# Editing a minibinder against ribonuclease PH

Target, ribonuclease PH from Bordetella parapertussis: MSTSAADTLSRPSVRPAGRAVDALRPFSLERGFTRYAEGSVLVRAGNTHVLCTASVLEKVPPFLKGRGEGWVTAEYGMLPRATHTRGDREAARGKQSGRTQEIQRLIGRSLRAVFDLRLLGERTLHLDCDVLQADGGTRCASITGAWVAAADAVALLMQRGDLAHNPIRDAVAAVSVGLVDGRAVLDLDYQEDSACAADVNVVMTGSGAFVEVQGTGEGATFTRGELDTMLGLAEGGIAQLVRAQREALQ

Starting binder, 66 residues: MEEKLKKLREIRERLKKKPSLSKEDRHEFLESVSIVLNGVRKEKLSEKEKYSTLLEVSEAVREILP

A model of the two together, with the target as the first chain:
């Protein structure tokens, strides 16, 4: 059969379970583990599960002491059995790799982008994101869940009278987009990420501003038009994630 | 840490015998997991103790929350 455009368009999707190119994996946010952490959230994005907690520390790093501002910072880790193979050396170690450090800095930056640190006061929100099961998109799930955990911690501080005003200016969420078989697709799982021609992580605010657009594959390239298409999918996905965040907090 | 792990193990043993888990069961389990993980970060544990603890949590999660 010739490779006409009509033949290509009539072929079924190659995504797992026939998922549409613009569809998120099944997504949920479960709140309510607040005994030792002021906020706690279990995020599920398909088979990717991340436990996000927010802890309030009534101090700031030395470089901020005395300035009347707070801080938001993150740690990120992966359980030894979160991956399906023992070959994953990062999951087997108790010490951070450069990739782990990059991810935790991304989480911290993404949250700070939607915080008024002066309204937070001289305290730190410390986010801990622990990957319990990894199937792609762990950093994006971490950002999305950490924001909800942070929102719960802030709400608790306000309820207790420790904060007069909400320091959170907007929602923030993240999702991956990629090129698979010449098509832009939303929310790649691990298998898709391993096989894609390009993979981009997109972090956006609830109001539609971009915080980060990060290519994640070595040697991956894409055209301007491909990027525009991927960013369009990301905008739609982020809108859905932000809606889920708002619904979880209700 | 030993008391936190003891509690996690007790919850794990009870829940693995149930045919299905309620929302409350899942929250109880995840709370115990969160408590252990917080301990790994804040207590003075050797690298071997940290890894052993994280392995045990990982096994518990895979068994209780598929």
């Amino acid at each position: 059969m010739s490779t006409s455009a009509a033949d290509t368009l009539s072929r079924p999707s190659v995504r797992p379970a026939g998922r549409a190119v613009d569809a998120l994996r099944p997504f949920s946010l479960e709140r309510g583990f607040t005994r030792y952490a002021e906020g706690s959230v279990l995020v599920r994005a398909g088979n990717t599960h991340v436990l996000c907690t927010a802890s309030v520390l009534e101090k700031v790093p030395p470089f901020l002491k005395g300035r009347g501002e707070g801080w938001v910072t993150a740690e990120y880790g992966m359980l030894p059995r979160a991956t399906h193979t023992r070959g994953d050396r990062e999951a087997a170690r108790g010490k951070q790799s450069g990739r782990t450090q990059e991810i935790q800095r991304l989480i911290g930056r993404s949250l700070r982008a939607v915080f008024d640190l002066r309204l937070l006061g001289e305290r730190t929100l410390h986010l801990d994101c622990d990957v319990l099961q990894a199937d792609g998109g762990t950093r994006c799930a971490s950002i999305t869940g950490a924001w909800v955990a942070a929102a719960d911690a802030v709400a608790l501080l306000m309820q207790r009278g420790d904060l007069a005003h909400n320091p959170i200016r907007d929602a923030v969420a993240a999702v991956s987009v990629g090129l698979v078989d010449g098509r832009a697709v939303l929310d790649l799982d691990y298998q898709e990420d391993s096989a894609c021609a390009a993979d981009v992580n997109v972090v956006m605010t609830g109001s539609g501003a971009f915080v980060e657009v990060q290519g994640t594959g070595e040697g991956a390239t894409f055209t301007r038009g491909e990027l525009d298409t991927m960013l369009g999918l990301a905008e739609g996905g982020i809108a859905q994630l932000v809606r889920a965040q708002r619904e979880a907090l209700q | 840490m030993e008391e936190k792990l003891k509690k996690l193990r007790e919850i794990r043993e009870r829940l693995k015998k149930k045919p299905s888990l309620s929302k409350e069961d899942r929250h109880e389990f995840l709370e115990s997991v969160s408590i252990v993980l917080n301990g790994v970060r804040k207590e003075k544990l050797s690298e071997k103790e940290k890894y052993s603890t994280l392995l045990e949590v990982s096994e518990a999660v895979r068994e209780i929350l598929p």

The binder lays helices 2 and 3 across the target's strands and neighboring loops. Helix 2 meets hydrophobic target residues F33, Y36 and L42, plus an acidic cluster of E75, D128 and D130. Helix 3 covers target L132 and the loop carrying L79, P80 and R81.

All structures and binding outcomes here are computed predictions, not measurements. Each variant is compared with the template, meaning the best design so far.

## 1. S34A and V36I

Both edits lie in helix 2, where S34 grazes target L51 and T53, and V36 has no consistent partner. Predicted affinity is much higher, and this variant becomes the template.

A34 rests against target Y36 and hydrogen-bonds to it through the backbone, while I36 stays out of the interface. Binder N38 also reaches Y36, and binder L55 meets target R81. Alanine favors helices more than serine and may help seat this one, but isoleucine could contribute from within the binder.

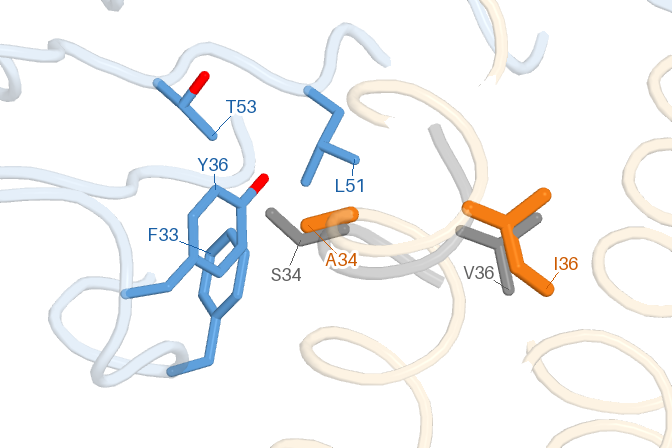
S34A and V36I with target F33, Y36, L51 and T53, showing old side chains in gray, new ones in orange and target residues in blue. Each close-up shows one of several predicted models, with close polar atoms joined by dashes; the text counts only contacts that most of the models share.

## 2. S58I

In helix 3, S58 sits against target L79 and R81 and hydrogen-bonds to the R81 backbone. With isoleucine, predicted affinity is much lower, so the template stays.

The binder can no longer be placed reliably. Plausibly, a bulky side chain that branches right beside the backbone fits poorly against this target loop.

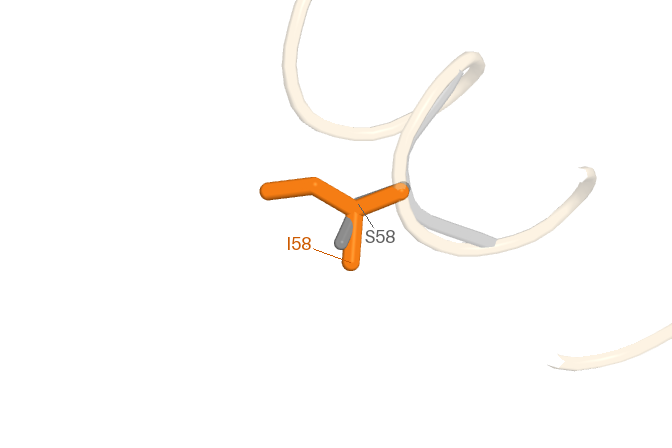
S58I, with the old binder overlaid on the new pose.

## 3. L30I and V33Y

On helix 2, L30 contacts target F33 and L42, while V33 only brushes target L51. The pair gives much lower predicted affinity and is dropped.

I30 keeps F33 but loses L42, and Y33 reaches target L51 and L132. Either the altered branching or the large ring may disturb how the helix sits on this hydrophobic patch.

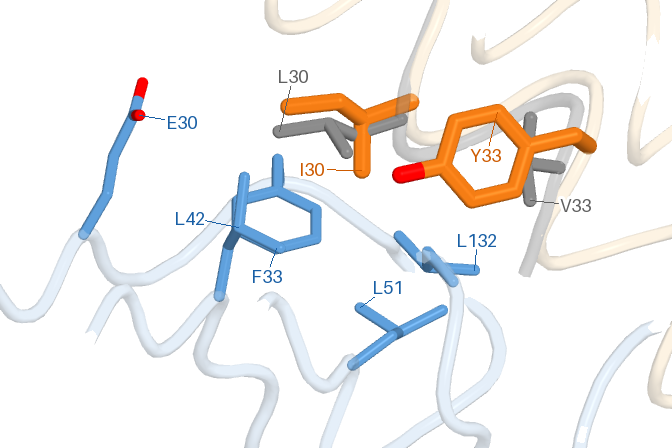
L30I and V33Y with target E30, F33, L42, L51 and L132.

## 4. L54Y and R62Q

In helix 3, L54 lies against target L79 and P80, and R62 against target R81. Predicted affinity is about the same, leaving the template in place.

Y54 keeps leucine's partners, and Q62 hydrogen-bonds to the backbone of target L132. Binder A34 and N38 lose target Y36, so gains and losses may cancel.

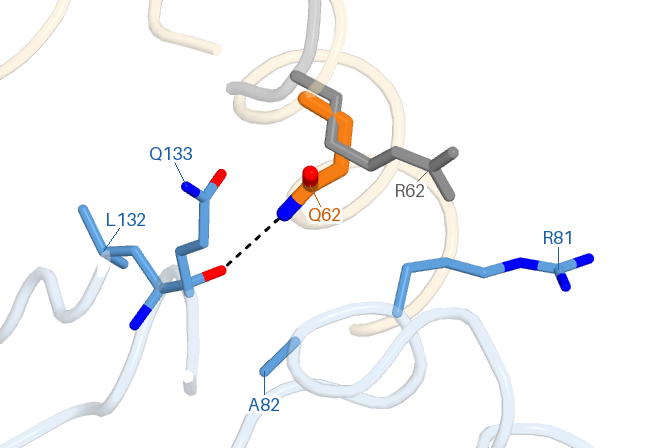
R62Q with target R81, A82, L132 and Q133.

## 5. I35V and N38I

Both original helix 2 residues touch target Y36. There is little change in predicted affinity, and neither edit is kept.

V35 still reaches Y36, suggesting that a smaller hydrophobic group suffices there. I38 contacts target T53 instead, an exchange with no evident net benefit.

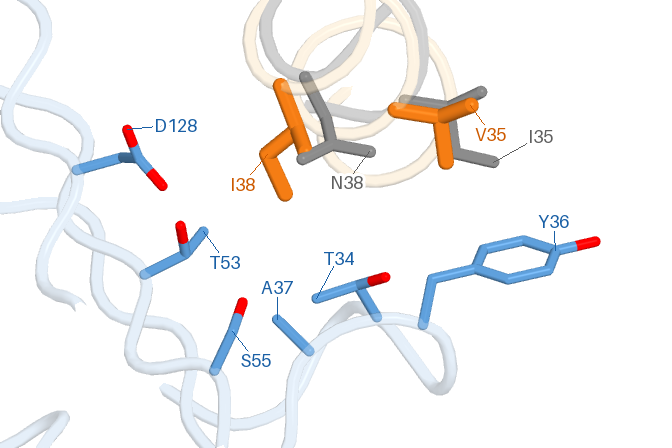
I35V and N38I with target T34, Y36, T53 and D128.

## 6. E31N, K42R and P66F

In helix 2, E31 touches target F33 and T34, and forms a salt bridge with target R35 and a hydrogen bond to its backbone. Binder K42 has no regular partner, and the terminal P66 skims target R44, H49 and Q133. Predicted affinity is slightly higher, so all three edits enter the template.

N31 hydrogen-bonds to T34, R42 forms a salt bridge with target D128, and F66 lies against H49 and Q133. Together these may outweigh the lost R35 interactions, though no single edit can take the credit.

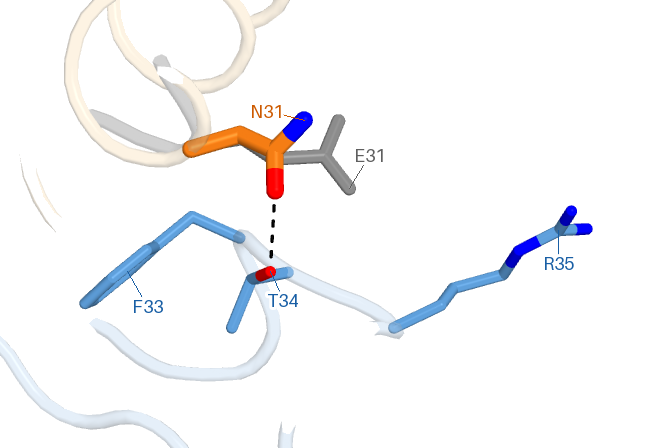
E31N with target F33, T34 and R35.

## 7. H27D, L54E and S58A

H27 in helix 2 hydrogen-bonds to target E30 and touches F33. In helix 3, L54 meets target P80, while S58 contacts L79 and R81 and bonds to the latter's backbone. Predicted affinity is essentially unchanged, and the template stands.

D27 keeps only F33, and A58 only L79. E54 retains P80 and adds a salt bridge to target R93, which may offset the lost hydrogen bonds. Serine's hydroxyl thus seems dispensable, at least in this combination.

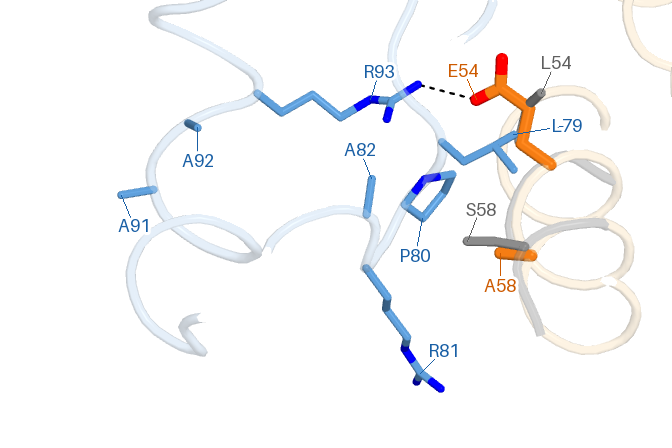
S58A and L54E with target L79, P80, R81 and R93.

## 8. Y51W, S58Q and F66L

Y51 in helix 3 contacts target P80 and A92, binder S58 sits on target L79 and R81, and binder F66 covers target H49 and Q133. The edits leave predicted affinity roughly level and are not carried forward.

W51 touches target P80, T83 and H84, hydrogen-bonding to the last, and L66 keeps phenylalanine's partners. Q58 lies along target L79 to R81, although binder E59 loses its salt bridge to R81. Since glutamine fits here, isoleucine's problem was probably shape or chemistry more than size.

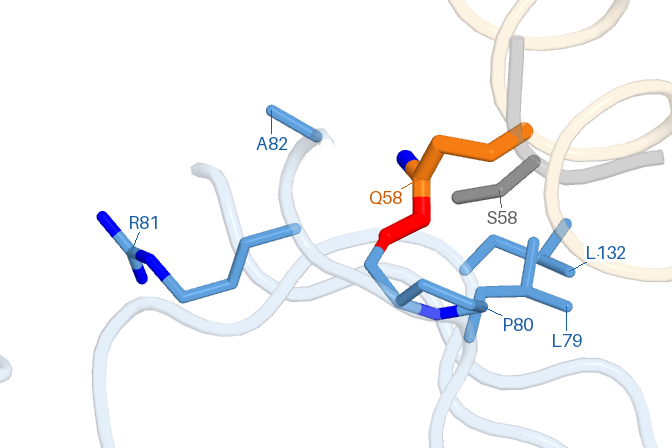
S58Q with target L79, P80, R81, A82 and L132.

## 9. L65Y

Near the end of helix 3, L65 makes only glancing contact with target L132. Tyrosine gives slightly higher predicted affinity and joins the template.

Y65 nestles against target L42, H49 and L132 and hydrogen-bonds to H49. A ring with a polar tip probably suits this partly hydrophobic, partly polar surface. Meanwhile, binder L30 trades target L42 for L51.

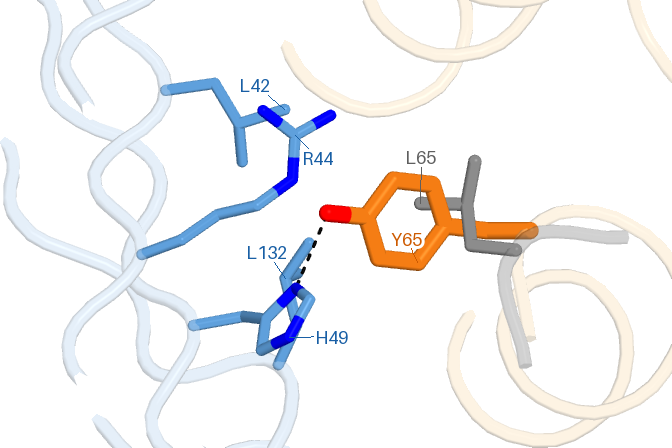
L65Y with target L42, R44, H49 and L132.

## 10. R41N and Y65T

R41 in helix 2 forms salt bridges with target E75, D128 and D130, while binder Y65 covers target L42, H49 and L132. Predicted affinity comes out much lower, and the variant is discarded.

No reliable binding pose emerges. Short, neutral asparagine cannot replace arginine's salt bridges, which makes R41N a likely cause, but threonine also removes the ring and is less favorable in a helix.

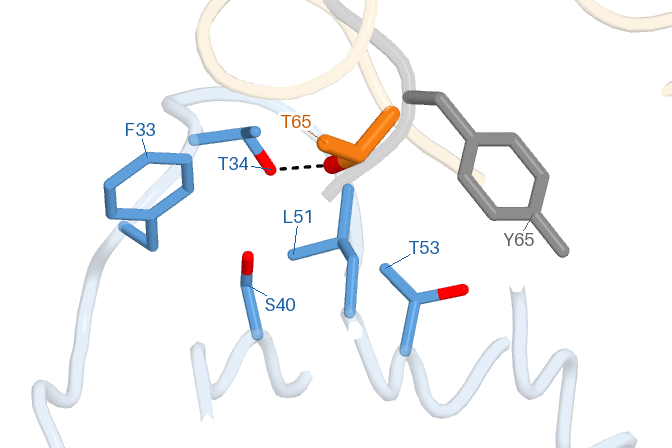
Y65T, with the old binder overlaid on the new pose, near target F33, T34, S40, L51 and T53.

## 11. N31M and L54W

Binder N31 hydrogen-bonds to target T34, and binder L54 rests on target P80. This time predicted affinity is slightly lower, so the template is retained.

M31 touches T34 without the hydrogen bond, and W54 spreads across target G77 to P80. Binder R41 loses its salt bridge to target E75. The extra packing may not repay these polar losses.

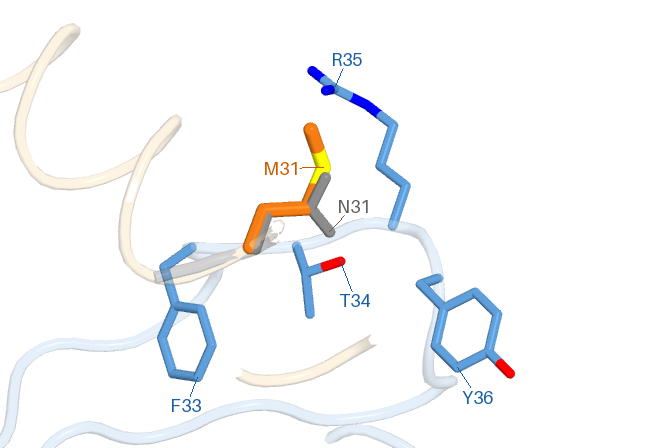
N31M with target F33, T34, R35 and Y36.

## 12. L30M, R42N and F66K

Binder L30 contacts target F33 and L51, and binder R42 hydrogen-bonds to target H126 and pairs with D128. The terminal F66 lies on target H49, L132 and Q133. Much lower predicted affinity rules this set out.

M30 reaches target F33, L42 and L132, but neither N42 nor K66 holds a lasting contact. Swapping the terminal ring for a charge may be costly, though the three effects cannot be separated here.

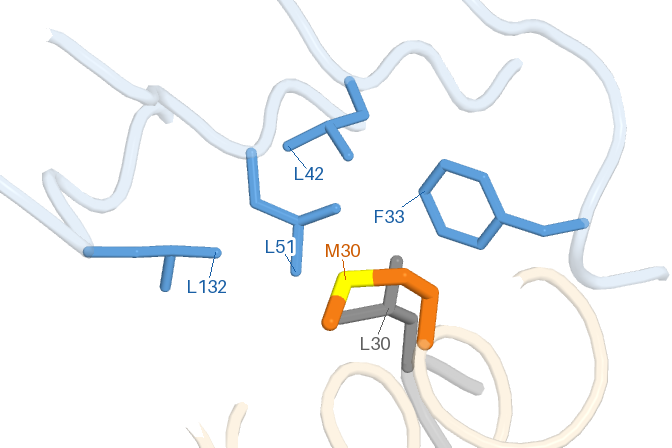
L30M with target F33, L42, L51 and L132.

## 13. R42G

This edit removes the helix 2 side chain that bonds to target H126 and D128. Predicted affinity hardly moves, and the template keeps arginine.

G42 has no stable partner, while binder A34 and N38 pick up target Y36. The R42 salt bridge looks optional, which points suspicion in the previous variant toward L30M or F66K.

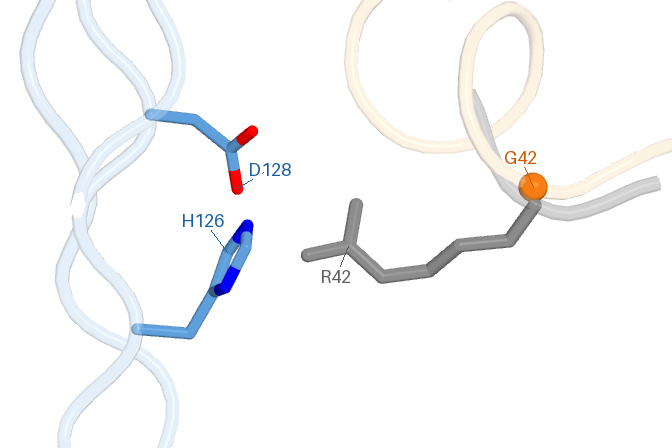
R42G with target H126 and D128.

## 14. R42Q, R62Q and Y65L

Binder R42 engages target H126 and D128. In helix 3, R62 touches target R81 and hydrogen-bonds to Q133, while Y65 covers target L42, H49 and L132. The result is similar predicted affinity, with no change of template.

Q42 loses both partners, Q62 keeps the Q133 bond, and L65 merely brushes L132. The contacts do not explain why these losses cost so little, although tyrosine's earlier advantage was only slight.

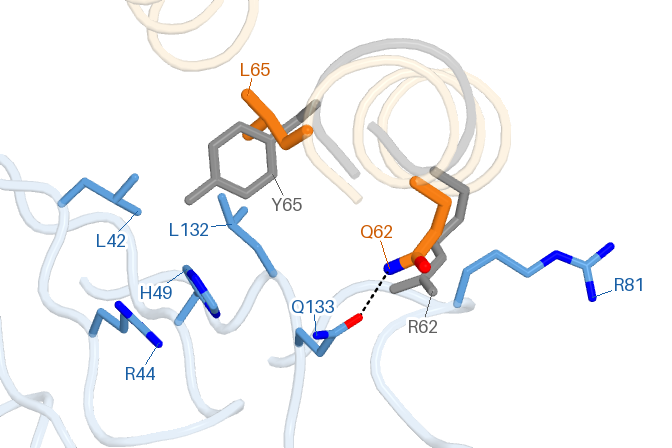
R62Q and Y65L with target L42, H49, R81, L132 and Q133.

## The best design and what the target wants

Variant 9 is the best overall: MEEKLKKLREIRERLKKKPSLSKEDRHEFLNSVAIILNGVRREKLSEKEKYSTLLEVSEAVREIYF

It carries E31N, S34A, V36I, K42R, L65Y and P66F. Its interface is confidently modelled, and its predicted affinity is much higher than the starting binder's.

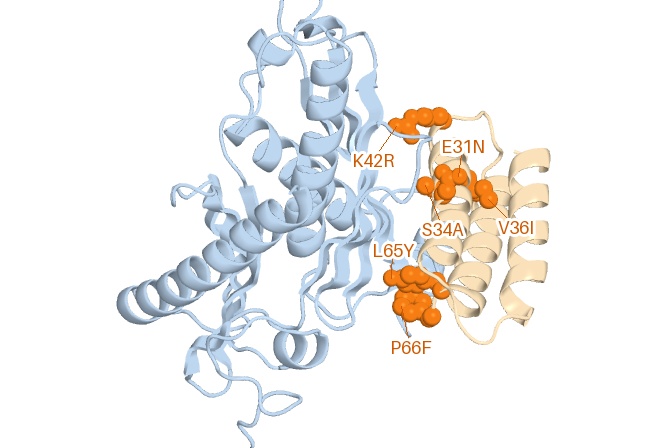
The final complex, with the target pale blue, the binder pale orange and side chains that differ from the start as orange spheres.

On binder helix 2, the predictions favor A34 with I36, the pair behind the only large gain, although the A34 contact with target Y36 comes and goes. They also favor leucine at 30 against target F33, a hydrophobic residue at 35 against target Y36, and arginine at 41 facing the acidic cluster. Position 42 is more forgiving.

On helix 3, serine, alanine and glutamine at 58 all appear compatible with the target's L79 to R81 loop, and position 54 accepts varied side chains against target P80. At the binder's end, the predictions mildly favor tyrosine at 65 and support phenylalanine or leucine at 66, beside target H49.

The clearest thing to avoid is isoleucine at binder position 58. The predictions also disfavor L30I with V33Y, R41N with Y65T, and L30M with R42N and F66K, but those warnings apply to the combinations.